Student: The target is a TlpA family protein disulfide reductase from a Flavobacteriales bacterium: MTRGRPAPELKVARWVDADGHPTGPQTFAQRKGLFKVVFCFQAWCQGCHSMGFPALKKLVEALQGEGRVSFLAIQTVFEGRAENTWEAMLKVQKEYGLGIPFGHDVAEEGEFPHTMIEFGTGGTPWFLLIDQQDRLVFGNFHLDTEKAIAFIRGTLEEPGA

The starting design is a 63-residue minibinder: DKKLKELFEEYKKNYDESQSEFAIYGVFLEKAAKEGIISKEEERKKYEEAQAEAYKKHKFNNF

Here is the predicted structure of the unmutated complex.
Amino acid sequence: MTRGRPAPELKVARWVDADGHPTGPQTFAQRKGLFKVVFCFQAWCQGCHSMGFPALKKLVEALQGEGRVSFLAIQTVFEGRAENTWEAMLKVQKEYGLGIPFGHDVAEEGEFPHTMIEFGTGGTPWFLLIDQQDRLVFGNFHLDTEKAIAFIRGTLEEPGA
Amino acid sequence: DKKLKELFEEYKKNYDESQSEFAIYGVFLEKAAKEGIISKEEERKKYEEAQAEAYKKHKFNNF
């Protein structure tokens, strides 16, 4: 069954790996056949800390051990540039200790980060779910973690997963 | 605030309607604070209020 729409490729140039070491660009092509969860945030964003990361933590705890679900966090900087720095992103990664890569997607003043444009994100926090066929099947400020976990697990049991 | 609202409506014309109004407002607030139209404290407060509203608007999604 076809659902969602074809997802664009990630075009975030600057990344750290799960341990906070600089690494090359992270892409869906590198994650072919995996379910992808992408969380968009900004370091100064109160809603990201109070609601977004707690929800992401629940998803990671439930699904990372499965091996067929990949998690990425991206700082999509569209405002607050003095505060939403690369260094601030590194501190956030360390603070939450989720063991997932973090990317830094910074727009010039008055413009939007590539991720926000290509995926139509509304701001931060934002969750993107991309299935095993690289289809974007969910995008929203909020998700019900129990329902999201059940949905993702269901996709792992489908033919061709 | 009526003046700020009018400024935002004019500023918004620089952006595609498909782009998030909340995100455009965030960019606008940053610019307004740099120009001294609002304080940095007001920038952050107004941004957080708008974020809370955007969150409520989207909470009835399928997840």
């Amino acid at each position: 069954m076809t659902r969602g729409r074809p997802a664009p490729e990630l075009k975030v140039a600057r990344w750290v790996d799960a341990d906070g070491h600089p690494t090359g660009p992270q892409t869906f092509a590198q994650r072919k056949g995996l379910f992808k969860v992408v969380f968009c945030f900004q370091a100064w964003c109160q809603g990201c800390h109070s609601m977004g990361f707690p929800a992401l933590k629940k998803l990671v705890e439930a699904l990372q051990g499965e091996g067929r679900v990949s998690f990425l966090a991206i700082q999509t900087v569209f405002e607050g540039r003095a505060e939403n720095t690369w260094e601030a992103m590194l501190k956030v990664q360390k603070e939450y200790g989720l063991g997932i890569p973090f990317g830094h997607d910074v727009a010039e003043e008055g413009e939007f980060p590539h991720t926000m444009i290509e995926f139509g994100t509304g701001g931060t926090p934002w969750f993107l779910l991309i299935d095993q066929q690289d289809r974007l099947v969910f995008g929203n400020f909020h998700l019900d973690t129990e329902k999201a976990i059940a949905f993702i697990r269901g996709t792992l049991e489908e033919p061709g997963a | 605030d009526k003046k700020l609202k009018e400024l935002f409506e004019e500023y918004k014309k620089n952006y595609d309607e498909s782009q998030s109004e909340f995100a455009i407002y965030g960019v606008f607030l940053e610019k307004a604070a740099k120009e001294g139209i609002i304080s940095k404290e007001e920038e952050r407060k107004k941004y957080e209020e708008a974020q809370a509203e955007a969150y409520k608007k989207h909470k009835f999604n399928n997840f």

How does it sit on the target?

Tutor: All the structures and binding effects here are computed, not measured. The binder's helix 2 and the loop before it lie against target Phe78 and Phe112. Helix 3 runs from target Glu79 and Trp44, past Thr124, to Phe141 and His142. At the binder's tail, Phe63 rests among target Leu129, Phe138, Lys147, Ala148 and Phe151. This design is our first incumbent, the best so far, from which each mutant is made.

Student: Does the mutant with A23G and E43Q bind more tightly or more loosely than the incumbent?

Tutor: Far more loosely, by prediction. Binder Ala23 sits against target Phe78 and Phe112, while binder Glu43 lies near the like-charged target Glu79. The mutant cannot be placed reliably, so its contacts are unknown. Glycine removes a methyl group and tends to loosen helices, which may outweigh any relief from neutralizing position 43.

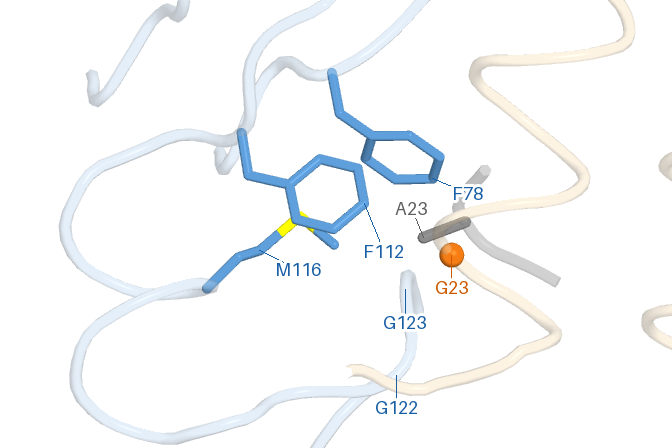
A23G beside target Phe78 and Phe112, with the old side chain in gray, the new in orange and target residues in blue. In every panel, a dashed line is a polar contact in that particular model; the text goes by what most predictions agree on, which may be fewer bonds.

Student: Quick check on Q51L with F63Y: gain, loss, or wash?

Tutor: A large predicted loss, with no dependable bound arrangement. Binder Gln51 hydrogen-bonds to the backbone of target Gly47 and Thr124, which a leucine side chain cannot do. Tyrosine brings a hydroxyl to the largely hydrophobic patch around binder Phe63. Either edit could be responsible.

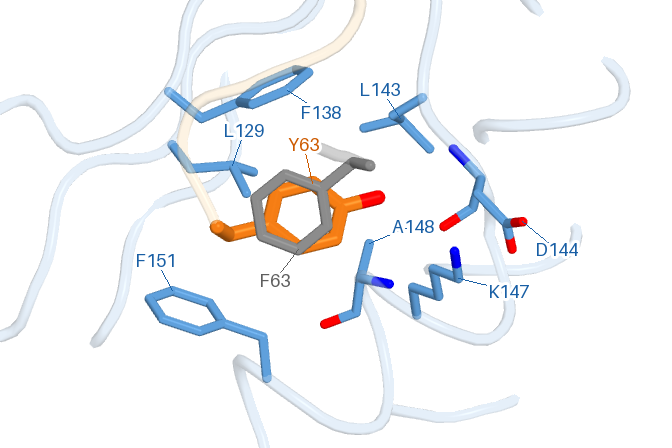
F63Y laid onto the earlier design's pose, among target Leu129, Phe138, Lys147, Ala148 and Phe151.

Student: Would E43S with Y55N make the binder better?

Tutor: Probably not; it looks far worse, and its modelled position is uncertain. Binder Tyr55 lies against target Met51 and His142 and hydrogen-bonds to the histidine. Asparagine may be too short to do both jobs, although serine, a weak helix former, could also hurt at binder position 43.

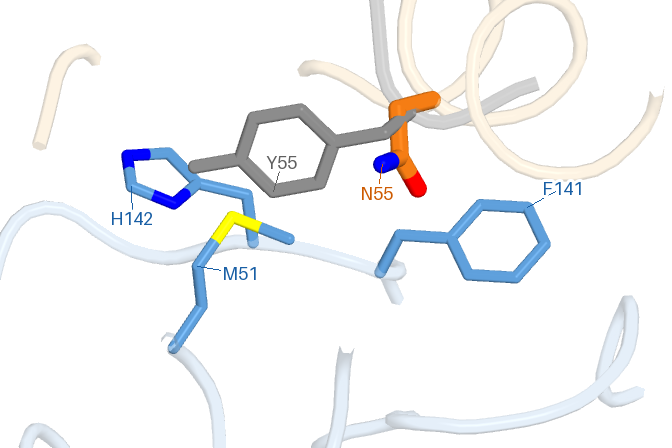
Y55N laid onto the earlier design's pose, with target Met51, Phe141 and His142.

Student: Should V27I with A50G be considered a downgrade?

Tutor: No, a predicted upgrade, and it becomes the incumbent. Binder Ile27 meets target Phe78, Gly110 and Phe112, just as valine does, and its extra carbon may fill that space better. Binder position 50 has no steady contact before or after, and binder Phe22 loses touch with target Phe141. The contacts don't establish which edit helps.

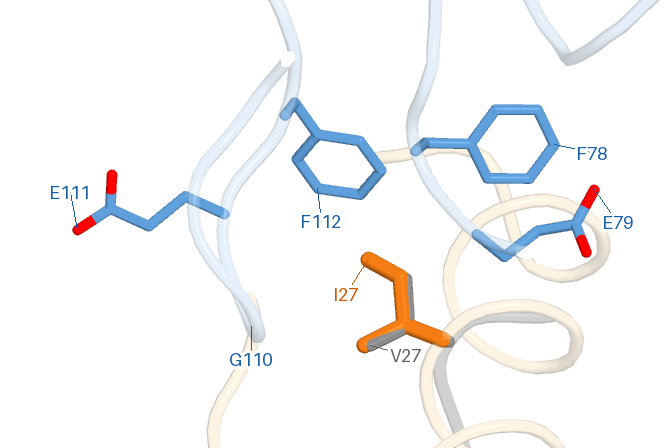
V27I with target Phe78, Gly110 and Phe112.

Student: Do E48L and Y55W leave affinity intact?

Tutor: No, predicted affinity drops sharply, and no trustworthy pose emerges. Binder Glu48 only grazes target Gln46, whereas binder Tyr55 nestles among target Met51, Pro125, Phe141 and His142. Tryptophan may be too bulky there. With asparagine also faring badly, the site seems to suit tyrosine's size, though neither replacement comes alone.

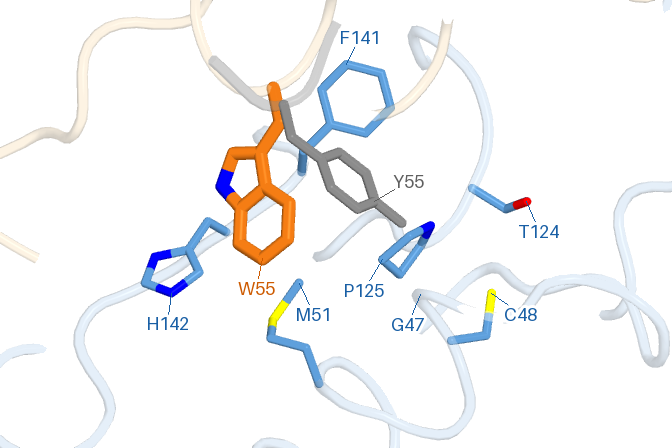
Y55W with target Met51, Pro125, Phe141 and His142.

Student: How does S20V with I24V look for binding?

Tutor: Poor; computed binding deteriorates greatly, and the placement is unresolved. Binder Ser20, in the loop, sits against target Gly122 and hydrogen-bonds to its backbone. Valine has no hydroxyl to offer. Binder Ile24 only brushes target Phe112 in the incumbent, so losing the serine seems the likelier cause.

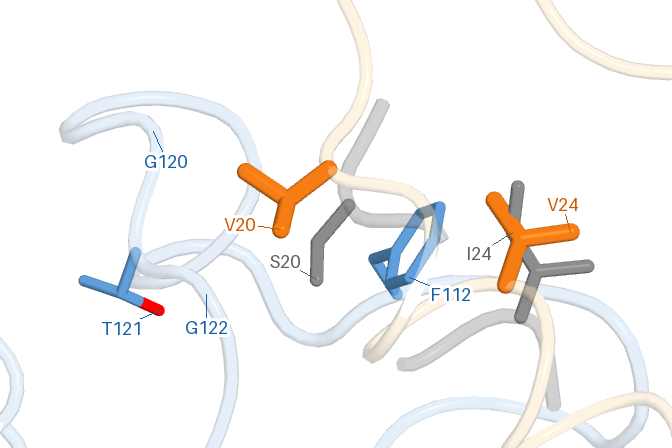
S20V and I24V with target Phe112, Thr121 and Gly122.

Student: With G26I and I27V, is binding tighter or looser?

Tutor: Looser, in the prediction. Binder Ile26 leans on target Phe78 and Glu79, which glycine hardly reaches, but binder Val27 lacks isoleucine's contact with target Gly110. Binder Glu30 also loses its salt bridge and hydrogen bond to target Arg81. Added bulk may shift helix 2, gaining contact in one place at a cost elsewhere.

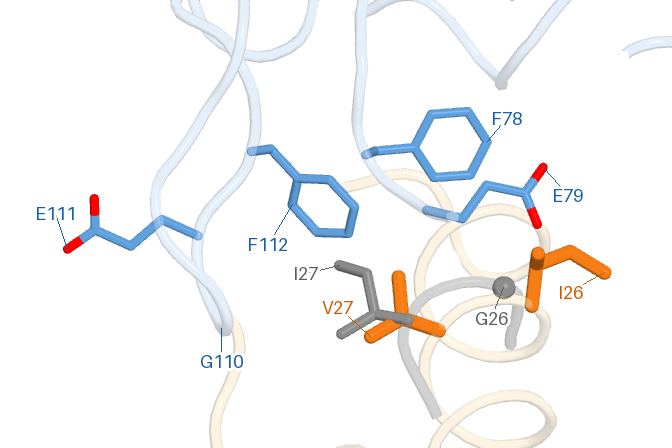
G26I and I27V with target Phe78, Glu79, Gly110 and Phe112.

Student: Y15H with K34R: gain, loss, or wash?

Tutor: A predicted loss. Binder Tyr15 covers target Gly110 and Phe112 and hydrogen-bonds to the glycine's backbone, while the smaller histidine merely skims that glycine. Binder Ala23 also loses contact with target Phe78. Binder Arg34 keeps lysine's salt bridge to target Glu109, so suspicion falls mainly on Y15H.

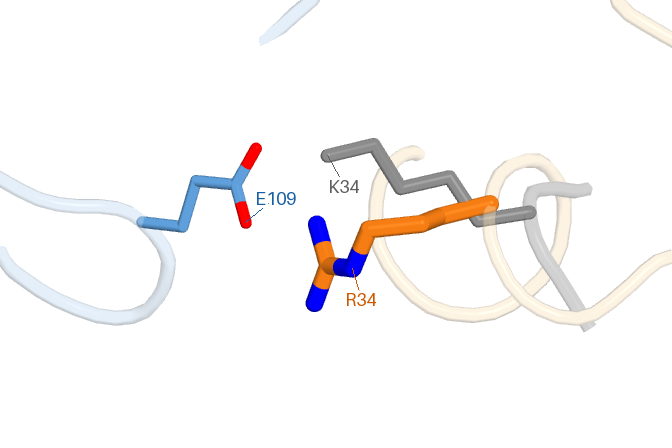
K34R with target Glu109.

Student: Would I27V with A54F improve the binder?

Tutor: Probably not; the prediction is much worse and offers no reliable complex. Binder Ala54 already touches target Phe141, so a phenyl ring may have no room. Valine also trims binder position 27, but the starting design docks with valine there, which points toward A54F.

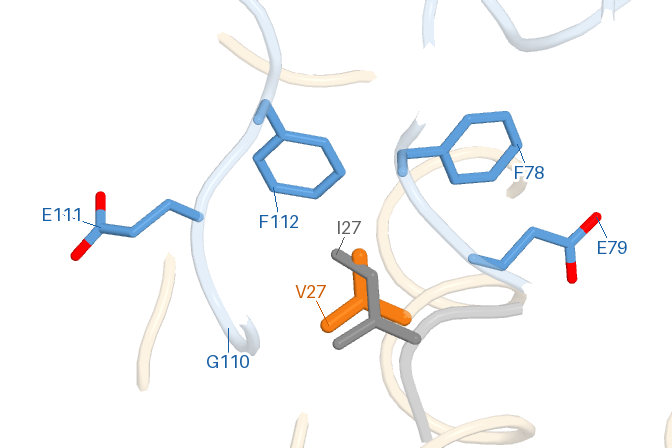
I27V with target Phe78, Gly110 and Phe112.

Student: Is Q19Y with A23L a downgrade from the incumbent?

Tutor: Yes, a steep predicted downgrade, without a settled pose. Binder Gln19 touches target Phe112, and binder Ala23 fits against that ring and target Phe78. Leucine may overfill a spot that glycine underfills, though both mutants carry a second edit.

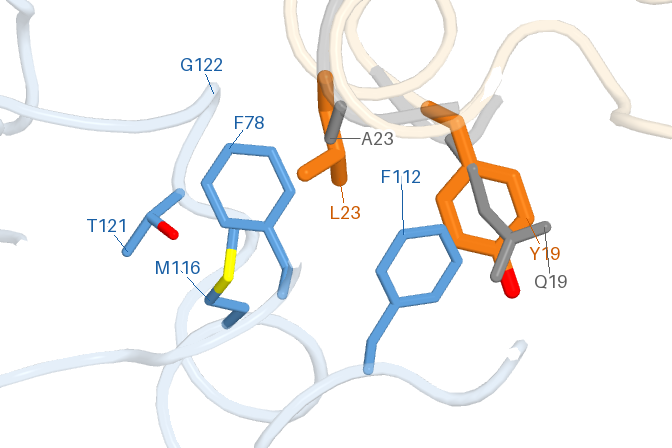
Q19Y and A23L with target Phe78, Phe112 and Met116.

Student: Does affinity stay intact with I27M and E30V?

Tutor: No, computed affinity falls a long way. Binder Met27 keeps isoleucine's partners. Binder Glu30, however, hydrogen-bonds to the backbone of target Gly80 and Arg81 and pairs with that arginine's charge, while valine makes only glancing contacts. The salt bridge from binder Lys40 to target Glu83 goes too. Losing these polar links plausibly explains the fall.

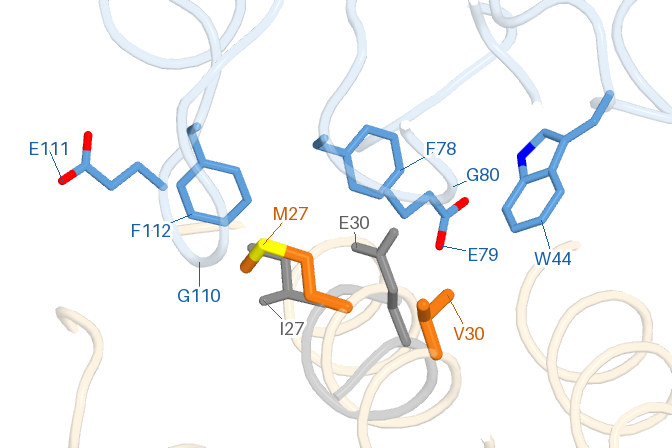
I27M and E30V with target Trp44, Phe78, Glu79, Gly80 and Phe112.

Student: How do E43R and E48D look for binding?

Tutor: Promising: predicted binding improves, and this mutant is the new incumbent. Binder Arg43 stays against target Trp44 and replaces a like-charge encounter with salt bridges to target Glu79 and Glu83. Binder Asp48, like the glutamate before it, just grazes target Gln46. The charge reversal is the likelier contributor, though it isn't isolated, and some contacts are lost, including binder Lys40's bridge to target Glu83.

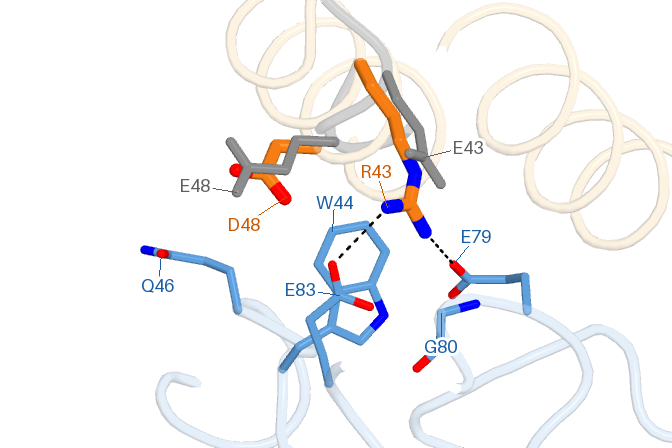
E43R and E48D with target Trp44, Gln46, Glu79 and Glu83.

Student: Does the mutant with Q51N and A52E bind more tightly or more loosely?

Tutor: More tightly, as modelled, so both edits join the incumbent. Binder Asn51 keeps the hydrogen bond to target Thr124's backbone but gives up the one to target Gly47. Binder Glu52 lightly touches target Met51, where alanine has no steady contact. The shorter amide may fit more comfortably, but the contacts don't explain the gain.

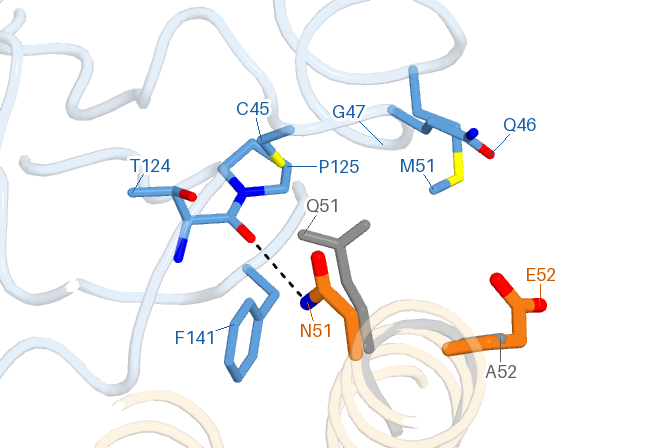
Q51N and A52E with target Gly47, Met51 and Thr124.

Student: Gain, loss, or wash for Q19Y with N62S?

Tutor: A computed loss. Binder Tyr19 keeps glutamine's contact with target Phe112. Binder Asn62 hydrogen-bonds to target His142 and touches target Leu143, whereas serine holds neither. Binder Lys59 also lets go of that histidine as binder Phe60 moves in, so the rearranged tail may be a poorer fit.

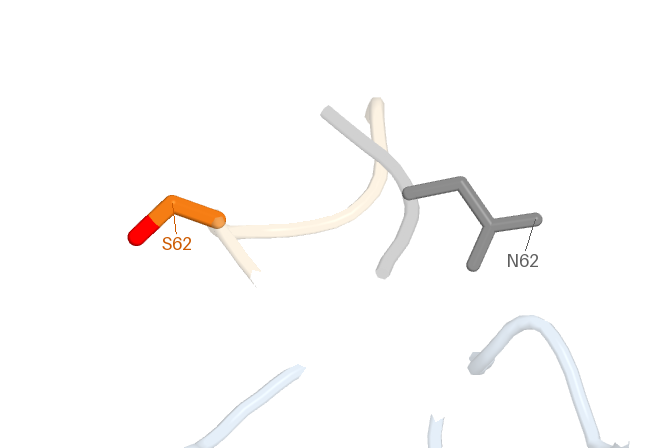
N62S, with the old binder laid onto the new pose.

Student: Would R43E with H58Y make a better binder?

Tutor: Probably not; it is predicted to be far worse. Binder Glu43 forfeits the salt bridges and again faces target Glu79's negative charge. Binder Tyr58 keeps target Phe141 and reaches target Trp126, but loses histidine's contacts with target Asn140. This fits a preference for positive charge at binder position 43, although both edits may cost something.

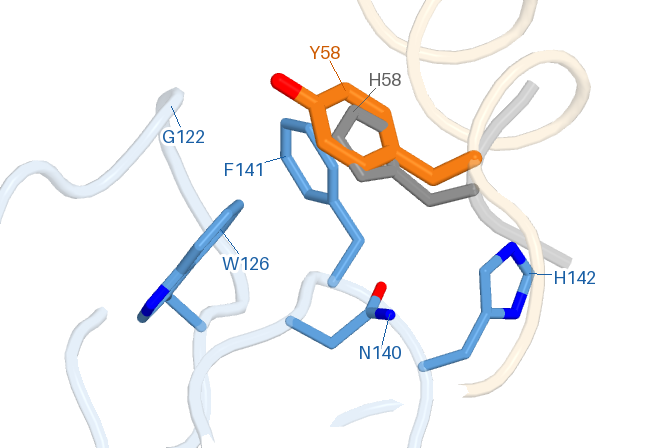
H58Y with target Trp126, Asn140, Phe141 and His142.

Student: Should Y47H with K59Y count as a downgrade?

Tutor: Yes, a large one by prediction, leaving the binding mode unclear. Binder Tyr47 rests on target Trp44 and hydrogen-bonds to target Gln42 and Glu79, a span histidine may not cover. Binder Lys59 lies against target His142 with a backbone hydrogen bond, which a bulky ring could disturb.

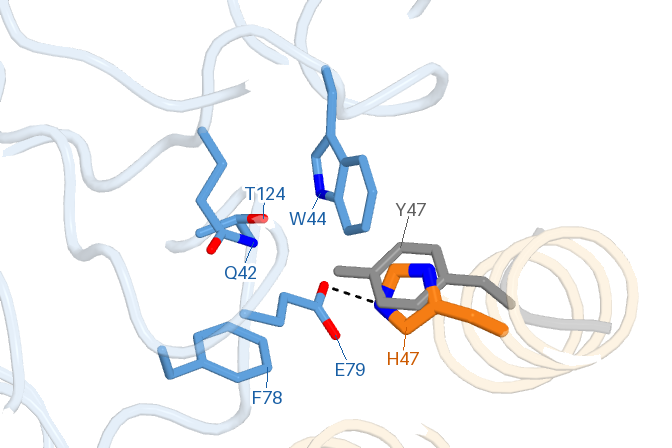
Y47H with target Gln42, Trp44 and Glu79.

Student: Do F22L and N51Q preserve affinity?

Tutor: No, expected affinity drops greatly. Binder Leu22 contacts target Phe141, whereas phenylalanine only skims target Phe78, Gly122 and Gly123. Binder Gln51 still bonds to target Thr124's backbone. Farther away, binder Arg43 loses its bridge to target Glu79, and binder Tyr47 its bond to target Gln42. Helix 3 may shift, but the local contacts don't account for so large a drop.

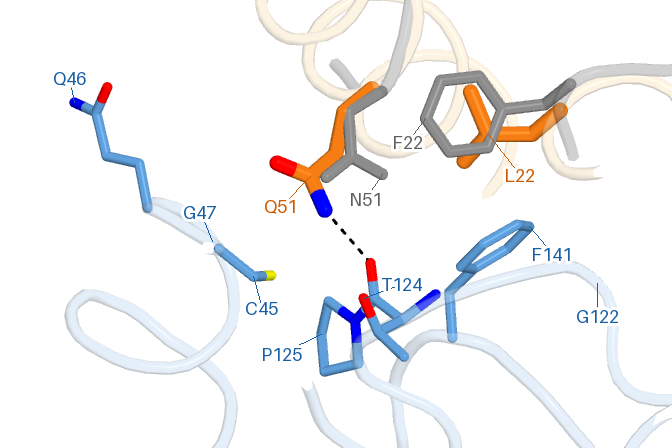
F22L and N51Q with target Gly122, Thr124 and Phe141.

Student: Which design is best overall?

Tutor: The one carrying V27I, E43R, E48D, A50G, Q51N and A52E. It is predicted to bind far better than the start, with a confidently modelled interface: DKKLKELFEEYKKNYDESQSEFAIYGIFLEKAAKEGIISKEERRKKYDEGNEEAYKKHKFNNF

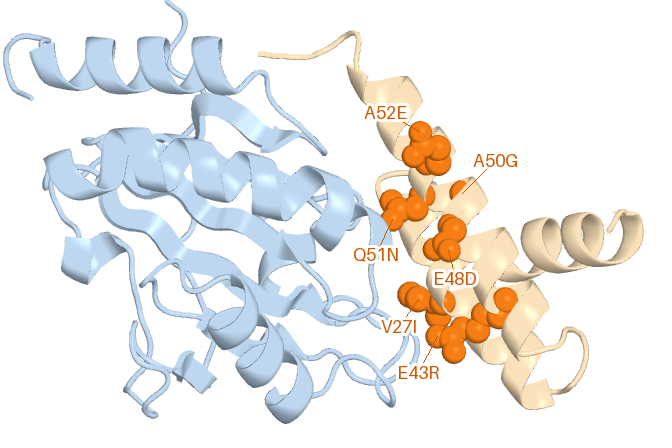
The final complex, with the target in pale blue, the binder in pale orange and side chains that differ from the start as orange spheres.

Student: What does this target want from a binder?

Tutor: Since the edits come in pairs, preferences at single positions are inferences. Around target Phe78, Gly110 and Phe112, the predictions favor a binder with aromatic Tyr15, small Ala23 and branched, hydrophobic Ile27. They favor positive charge opposite the target's acids: binder Arg43 for target Glu79 and Glu83, and binder Lys34 for target Glu109.

They also favor polar side chains that reach the target's backbone, with binder Ser20, Glu30 and Asn51 bonding to target Gly122, Gly80 and Thr124, respectively. Binder Tyr47 supplies both a ring and a hydroxyl near target Trp44. Binder Ala54, Tyr55, His58 and Asn62 line the target's stretch from Asn140 to Leu143, and binder Phe63 covers the hydrophobic patch beyond.

The predictions argue against adding bulk at binder positions 23, 26 and 54, putting glycine at 23 or an acid at 43, swapping the tyrosines for smaller or larger residues, and placing hydrophobic side chains at 20, 30 and 51.